# Fitting an antibody to a bAvd-like domain

Our target is a bAvd-like domain-containing protein from the Parcubacteria group. The site takes in its N-terminal loop and neighboring helical surfaces, where aromatic and aliphatic side chains lie among polar ones.

Here is the target: MARYDHTPIFQKAYILTVNVYKATSNFKREYKYTLGEKTKLLCNDLLDLIVVVNSAENKLELLEKLNNKLETLRIHLRLAFDLKAISRGQLGELNRQIEEIGRQIGGWQKWAHR

And here is our starting antibody Fv: VH: QVQLVQSGAEVKKPGESVKVSCKASGYLLQFLLLHWVRQAPGQGLEWMGWIYLRTGRTQYNEKFKGRVTITADKSTSTAYMELSSLRSEDTAVYYCARLFTDDDYWGQGTTVTVSS VL: DIQMTQSPSSLSASVGDRVTITCKASQNIGDYFAWYQQKPGKAPKLLISSASTLQSGVPSRFSGSGSGTDFTLTISSLQPEDFATYFCQQYFGLPYTFGQGTKVEIK

Every structure and outcome we discuss is computed, and no affinity has been measured. Numbering runs sequentially along each chain. Each variant is built on, and compared with, the best design so far, which we call the template.

## Heavy-chain R57Y

Predicted binding with heavy-chain R57Y holds. In CDR-H2, the arginine rests on target V51 and hydrogen-bonds to S55. Tyrosine keeps V51, adds target F10 and bonds to H6 instead. The pose also changes, so this is more than a local swap. We keep the starting template.

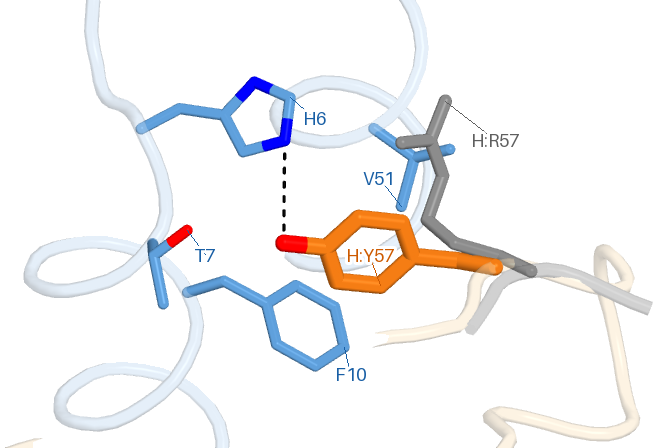
Heavy-chain R57Y, with the old binder laid onto the new pose, shows the old side chain in gray, the new in orange and target H6, T7, F10 and V51 in blue. Only one of the repeated predictions is pictured each time, with dashes for its possible hydrogen bonds; the text follows the consensus of the predictions, so the two can differ.

## Light-chain G93S

Following light-chain G93S, we expect the target to be bound about as well as by the template. This CDR-L3 glycine grazes target A2, R3 and D5, while serine finds no lasting contact. Light-chain I2 leaves target A2, and light-chain F92 loses its backbone hydrogen bond with target D5, apparently at little cost. Glycine stays.

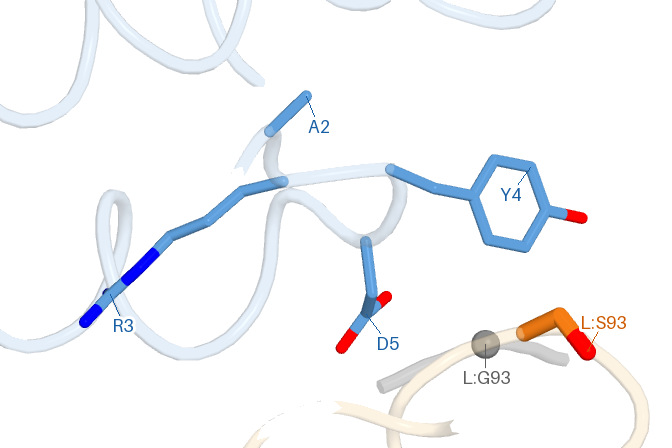
Light-chain G93S is shown beside target A2, R3, Y4 and D5.

## Heavy-chain L99I

In this model, heavy-chain L99I appears to leave the antibody better at binding the target. Either side chain at this CDR-H3 position only brushes target Q11, and heavy-chain R98 stops packing against target Y14, so the contacts don't explain the gain. Isoleucine branches closer to the backbone and may influence the loop's shape. This becomes our template.

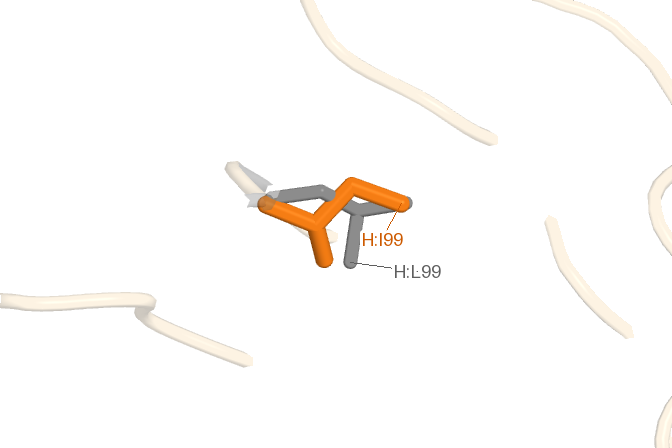
Heavy-chain L99I appears with no target residue near enough to draw.

## Heavy-chain T101S

Predicted binding with heavy-chain T101S worsens. The CDR-H3 threonine sits against target Q11, which serine, a methyl group smaller, hardly reaches. That lost packing may be the cost, although heavy-chain R98 also returns to target Y14. We keep threonine.

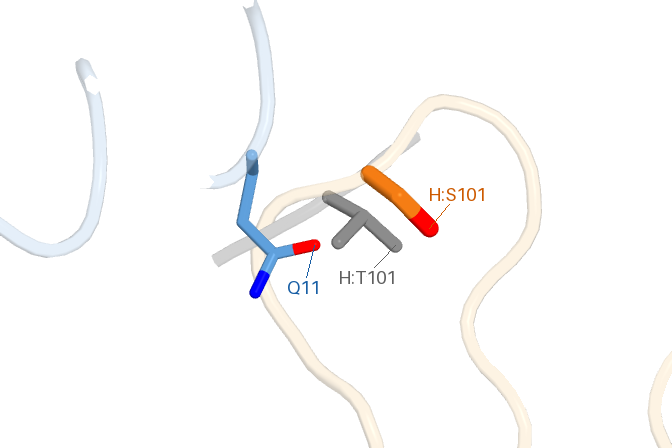
Heavy-chain T101S is shown next to target Q11.

## Heavy-chain L28F and F100W, light-chain Y96R

Following heavy-chain L28F and F100W with light-chain Y96R, the target is predicted to be bound about as well as by the template. In CDR-H1, phenylalanine extends leucine's contact with target V18 and Y21 to Y14 and T17. In CDR-H3, tryptophan trades target T7 for Q11, Y14 and I15. In CDR-L3, arginine replaces tyrosine's hydrogen bonds to target D5 and T7 with a salt bridge to D5.

Nearby, heavy-chain T101 and D102 gain hydrogen bonds to target Q11, but T101 loses its packing there, and heavy-chain Y27 lets go of target Y14 and V18. Gains and losses may cancel, and the template stands.

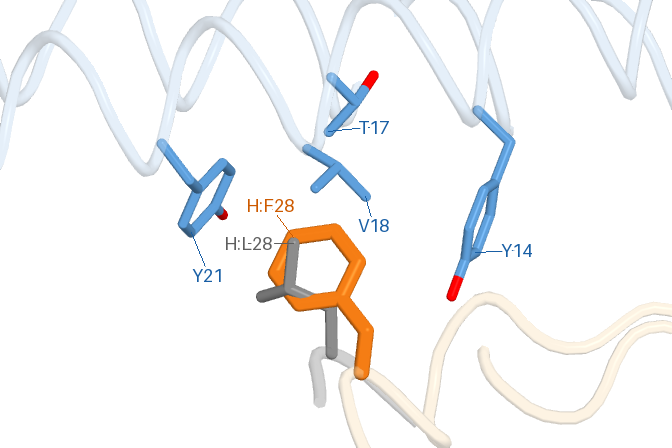
Heavy-chain L28F is shown among target Y14, T17, V18 and Y21.

## Light-chain G93A

In this model, light-chain G93A appears to leave the antibody far worse at binding. Where glycine skims the target's N-terminal loop, alanine presses on target A2, and light-chain I2 loses that contact. We might blame the added bulk, but the larger serine is tolerated and also costs I2 its contact. The size of the drop is unexplained, and we keep glycine.

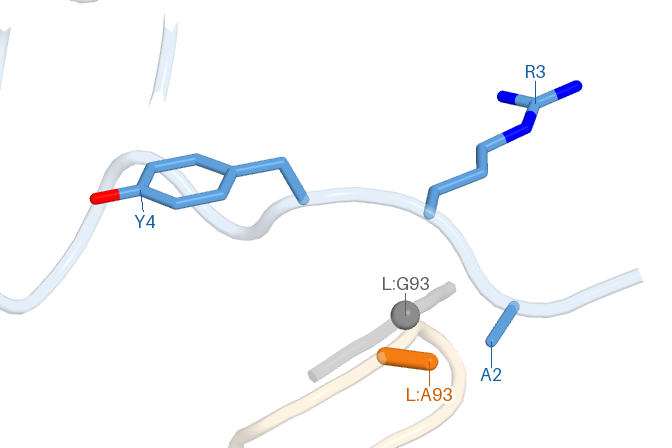
Light-chain G93A appears with target A2, R3 and Y4.

## Heavy-chain L28V and R98P, light-chain Y96V

Computed binding with heavy-chain L28V and R98P plus light-chain Y96V worsens. Heavy-chain V28 keeps target V18 and Y21, adding packing and a backbone hydrogen bond to Y14. The CDR-H3 proline lies against target Q11, which arginine only grazes. Light-chain V96 still touches target D5, but cannot make tyrosine's hydrogen bonds to D5 and T7.

Leaving that aspartate without its polar partner could hurt, as could proline's constraint on the backbone. We can't separate the causes, and we adopt none of these mutations.

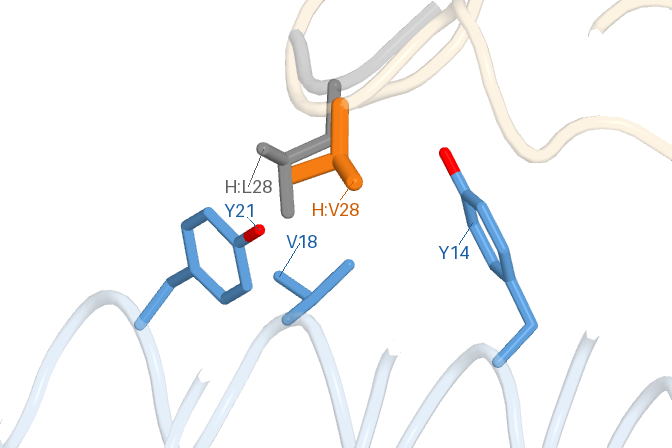
Heavy-chain L28V is shown against target Y14, V18 and Y21.

## Heavy-chain F100W, light-chain Y96R

Following heavy-chain F100W and light-chain Y96R, we expect binding on a par with the template. Again tryptophan exchanges target T7 for Q11, Y14 and I15, arginine pairs with target D5, and heavy-chain T101 and D102 hydrogen-bond to target Q11. This pair comes out level with or without heavy-chain L28F, suggesting that phenylalanine adds little in this setting. The template is unchanged.

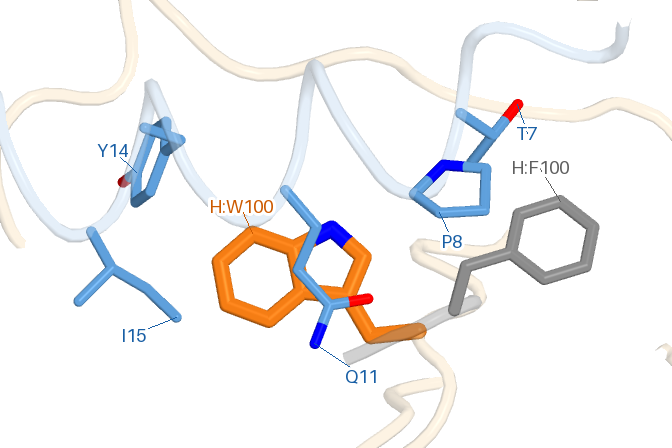
Heavy-chain F100W appears with target T7, P8, Q11, Y14 and I15.

## Light-chain Y32R

In this model, light-chain Y32R appears to leave the antibody no better or worse at binding. The CDR-L1 tyrosine packs against and hydrogen-bonds to target Y4, whereas arginine leans on target P8. Heavy-chain T101 and light-chain I2 also lose their packing. The Y4 contact seems replaceable, but tyrosine stays.

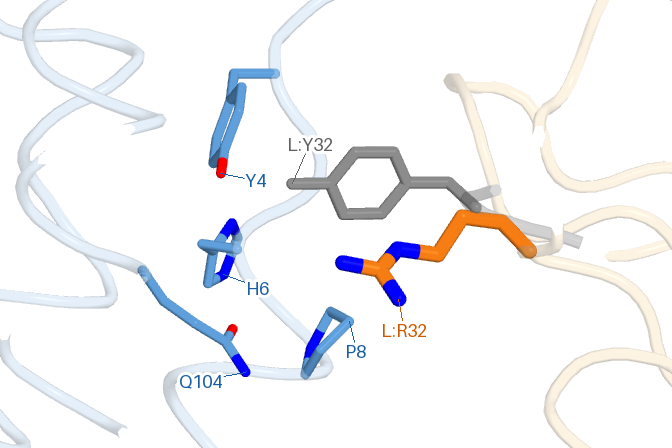
Light-chain Y32R is shown near target Y4, H6, P8 and Q104.

## Heavy-chain L28F and I99T

Predicted binding with heavy-chain L28F and I99T worsens. Phenylalanine adds target Y14 to leucine's contacts, while threonine, like isoleucine, scarcely meets target Q11. Heavy-chain R98 gains target Q11 and Y14, and heavy-chain Y27 loses target V18. Since L28F looks neutral earlier, we might suspect that the more polar threonine unsettles CDR-H3, though it isn't tested alone. The template stands.

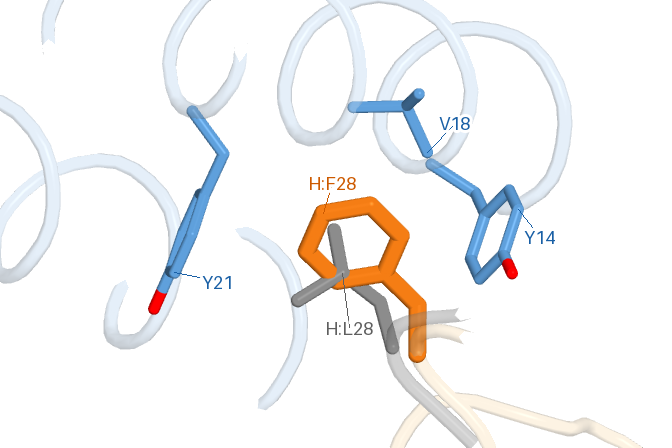
Heavy-chain L28F appears beside target Y14, V18 and Y21.

## Heavy-chain Q59Y

Following heavy-chain Q59Y, the target is predicted to be bound far worse than by the template. The CDR-H2 glutamine just brushes target R3, while tyrosine both packs against it and hydrogen-bonds to it. These contacts don't account for the loss, and they warn us against judging a mutation by added contacts alone. We keep glutamine.

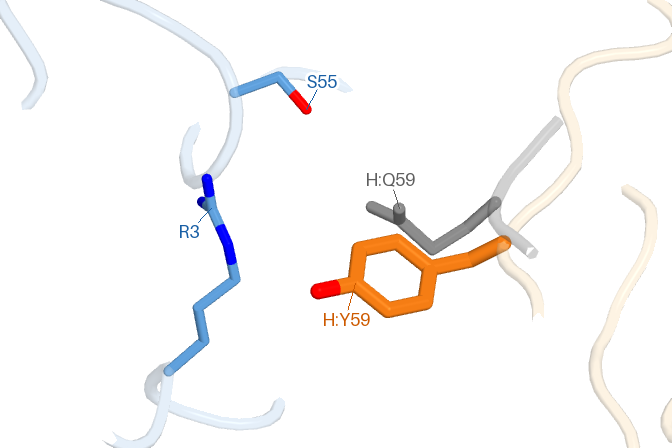
Heavy-chain Q59Y is shown with target R3 and S55.

## Heavy-chain L28F, R57H and F100W

In this model, heavy-chain L28F, R57H and F100W appear to leave the antibody better at binding. Histidine preserves arginine's contacts with target V51, V52 and S55, and adds a hydrogen bond to the backbone of V51. Phenylalanine and tryptophan both reach target Y14, and heavy-chain T101 hydrogen-bonds to target Q11, while heavy-chain Y27 gives up target Y14 and V18.

A compact polar ring plausibly suits the patch around target V51, but the credit belongs to the combination. All three mutations enter the template.

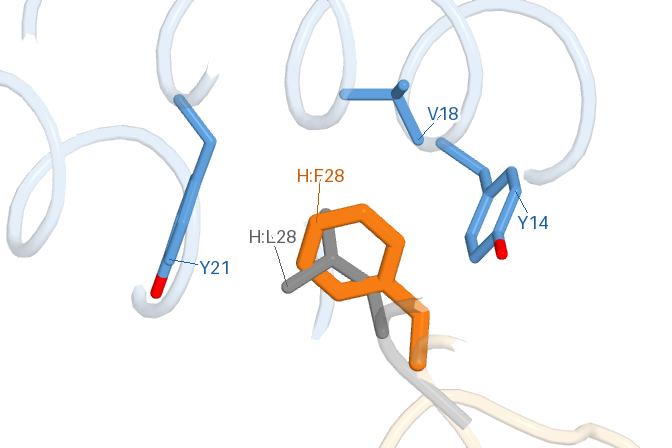
Heavy-chain L28F is seen alongside target Y14, V18 and Y21.

## Heavy-chain R54H

Modelled binding with heavy-chain R54H worsens sharply. This CDR-H2 arginine lies against target D48 and forms a salt bridge with it. Histidine, shorter and mostly uncharged, offers only a hydrogen bond. So charge and reach probably matter here, and arginine stays.

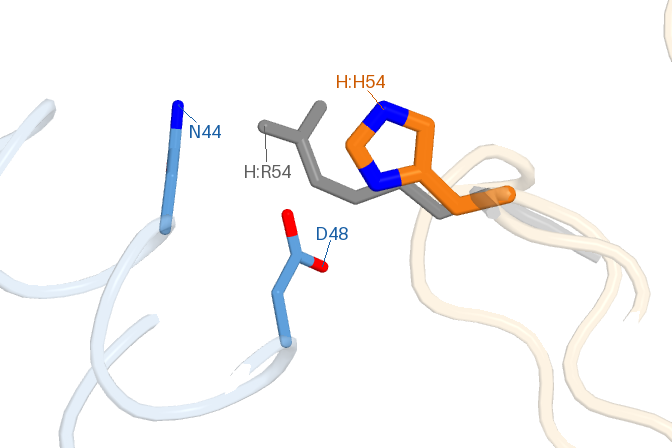
Heavy-chain R54H is shown beside target N44 and D48.

## Heavy-chain F28Y, F31Y and T55D

Following heavy-chain F28Y, F31Y and T55D, we expect far poorer binding than with the template. There, heavy-chain F28 covers target Y14, V18 and Y21, heavy-chain F31 covers target Y14, N44 and L47, and heavy-chain T55 grazes target D48. The variant cannot be placed reliably, so its contacts are unknown. Hydroxyls may fit this largely nonpolar surface badly, or aspartate may repel D48. We keep the template.

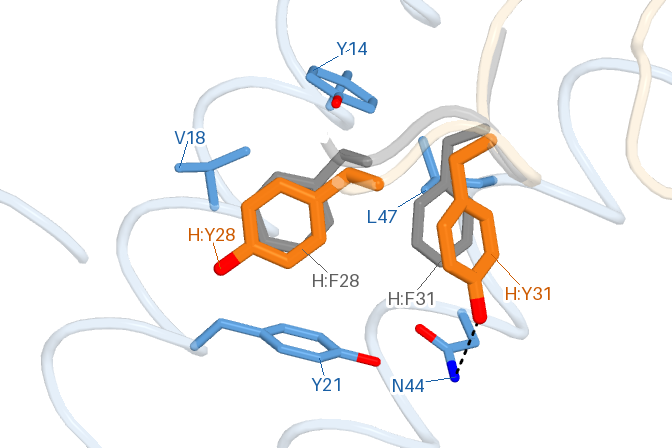
Heavy-chain F31Y and F28Y appear with target Y14, V18, Y21, N44 and L47.

## Heavy-chain F31W and Y52H, light-chain Y91F

In this model, heavy-chain F31W and Y52H with light-chain Y91F appear to leave the antibody much worse at binding. Again the pose is too uncertain to read. Tryptophan may crowd the space by target Y14, N44 and L47. In CDR-H2, histidine may fail to span target F10 and V51 while bonding to D48, as tyrosine does. The CDR-L3 ring that meets target P8 in the template also loses its hydroxyl. Any of these could contribute, and none goes forward.

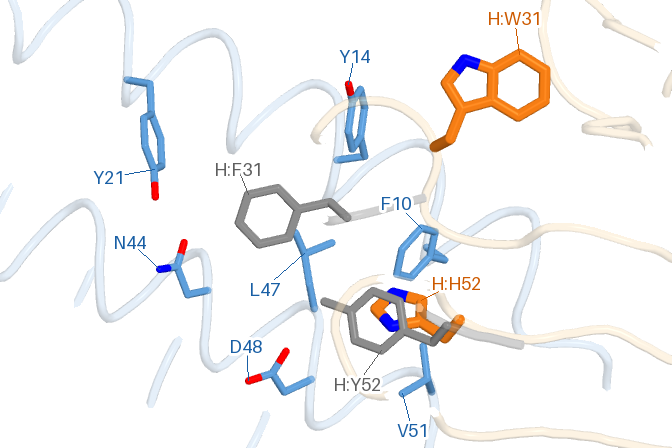
Heavy-chain F31W and Y52H, with the variant laid onto the earlier design's pose, appear among target F10, Y14, Y21, N44, L47, D48 and V51.

## Heavy-chain I99L, light-chain Y96R

Predicted binding with heavy-chain I99L and light-chain Y96R improves. Restoring leucine gives up the template's backbone hydrogen bond to target Q11 for a faint touch on T7. Arginine again swaps tyrosine's hydrogen bonds for a salt bridge to target D5, and light-chain L94 now settles against target R3 and D5.

Notice that leucine loses to isoleucine earlier, and that the earlier Y96R variants only hold level. Their value seems to depend on the surrounding residues. We carry both forward.

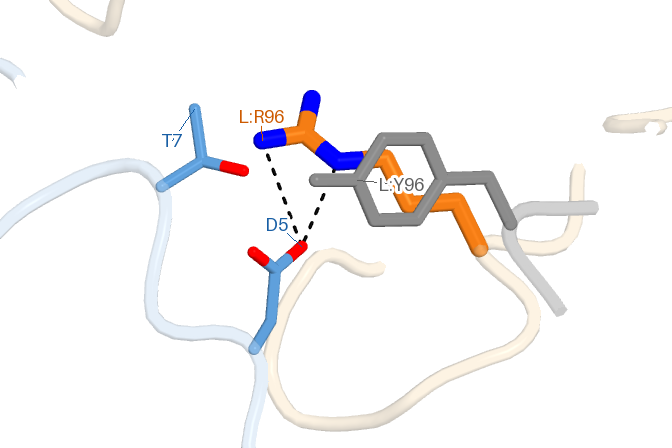
Light-chain Y96R is shown with target D5 and T7.

## The resulting design

That variant is our best overall, with far better predicted binding than the start and a confidently modelled interface. It carries heavy-chain L28F, R57H and F100W, plus light-chain Y96R.

Here is its sequence: VH: QVQLVQSGAEVKKPGESVKVSCKASGYFLQFLLLHWVRQAPGQGLEWMGWIYLRTGHTQYNEKFKGRVTITADKSTSTAYMELSSLRSEDTAVYYCARLWTDDDYWGQGTTVTVSS VL: DIQMTQSPSSLSASVGDRVTITCKASQNIGDYFAWYQQKPGKAPKLLISSASTLQSGVPSRFSGSGSGTDFTLTISSLQPEDFATYFCQQYFGLPRTFGQGTKVEIK

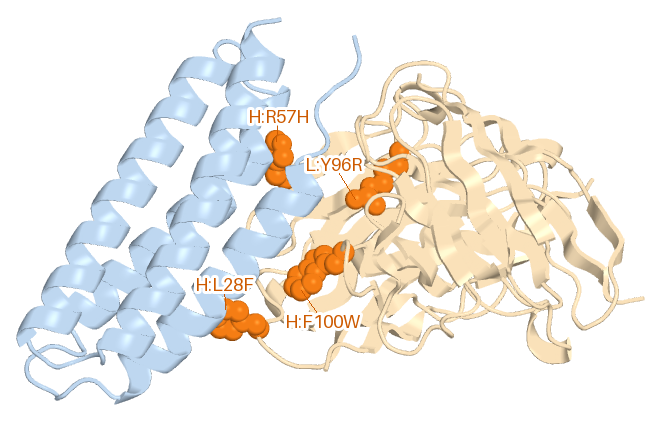
The whole final complex shows the target in pale blue and the antibody in pale orange, with side chains that differ from the start as orange spheres.

## What this target wants

The predictions favor aromatic coverage around target Y14, supplied by heavy-chain F28, F31 and W100, with heavy-chain T101 and D102 as polar partners for target Q11. At target D48 they favor the long, positive heavy-chain R54, supported by the ring and hydroxyl of heavy-chain Y52, while heavy-chain H57 brings a polar ring to target V51 and S55. The target's N-terminal loop is met by backbone hydrogen bonds from light-chain F92 and L94, and by light-chain R96 opposite target D5.

They disfavor histidine at heavy-chain 54, tyrosine at heavy-chain 59, serine at heavy-chain 101 and alanine at light-chain 93, along with both combinations that replace heavy-chain F31. And they favor judging mutations in context, since every change in our final design arrives as part of a combination.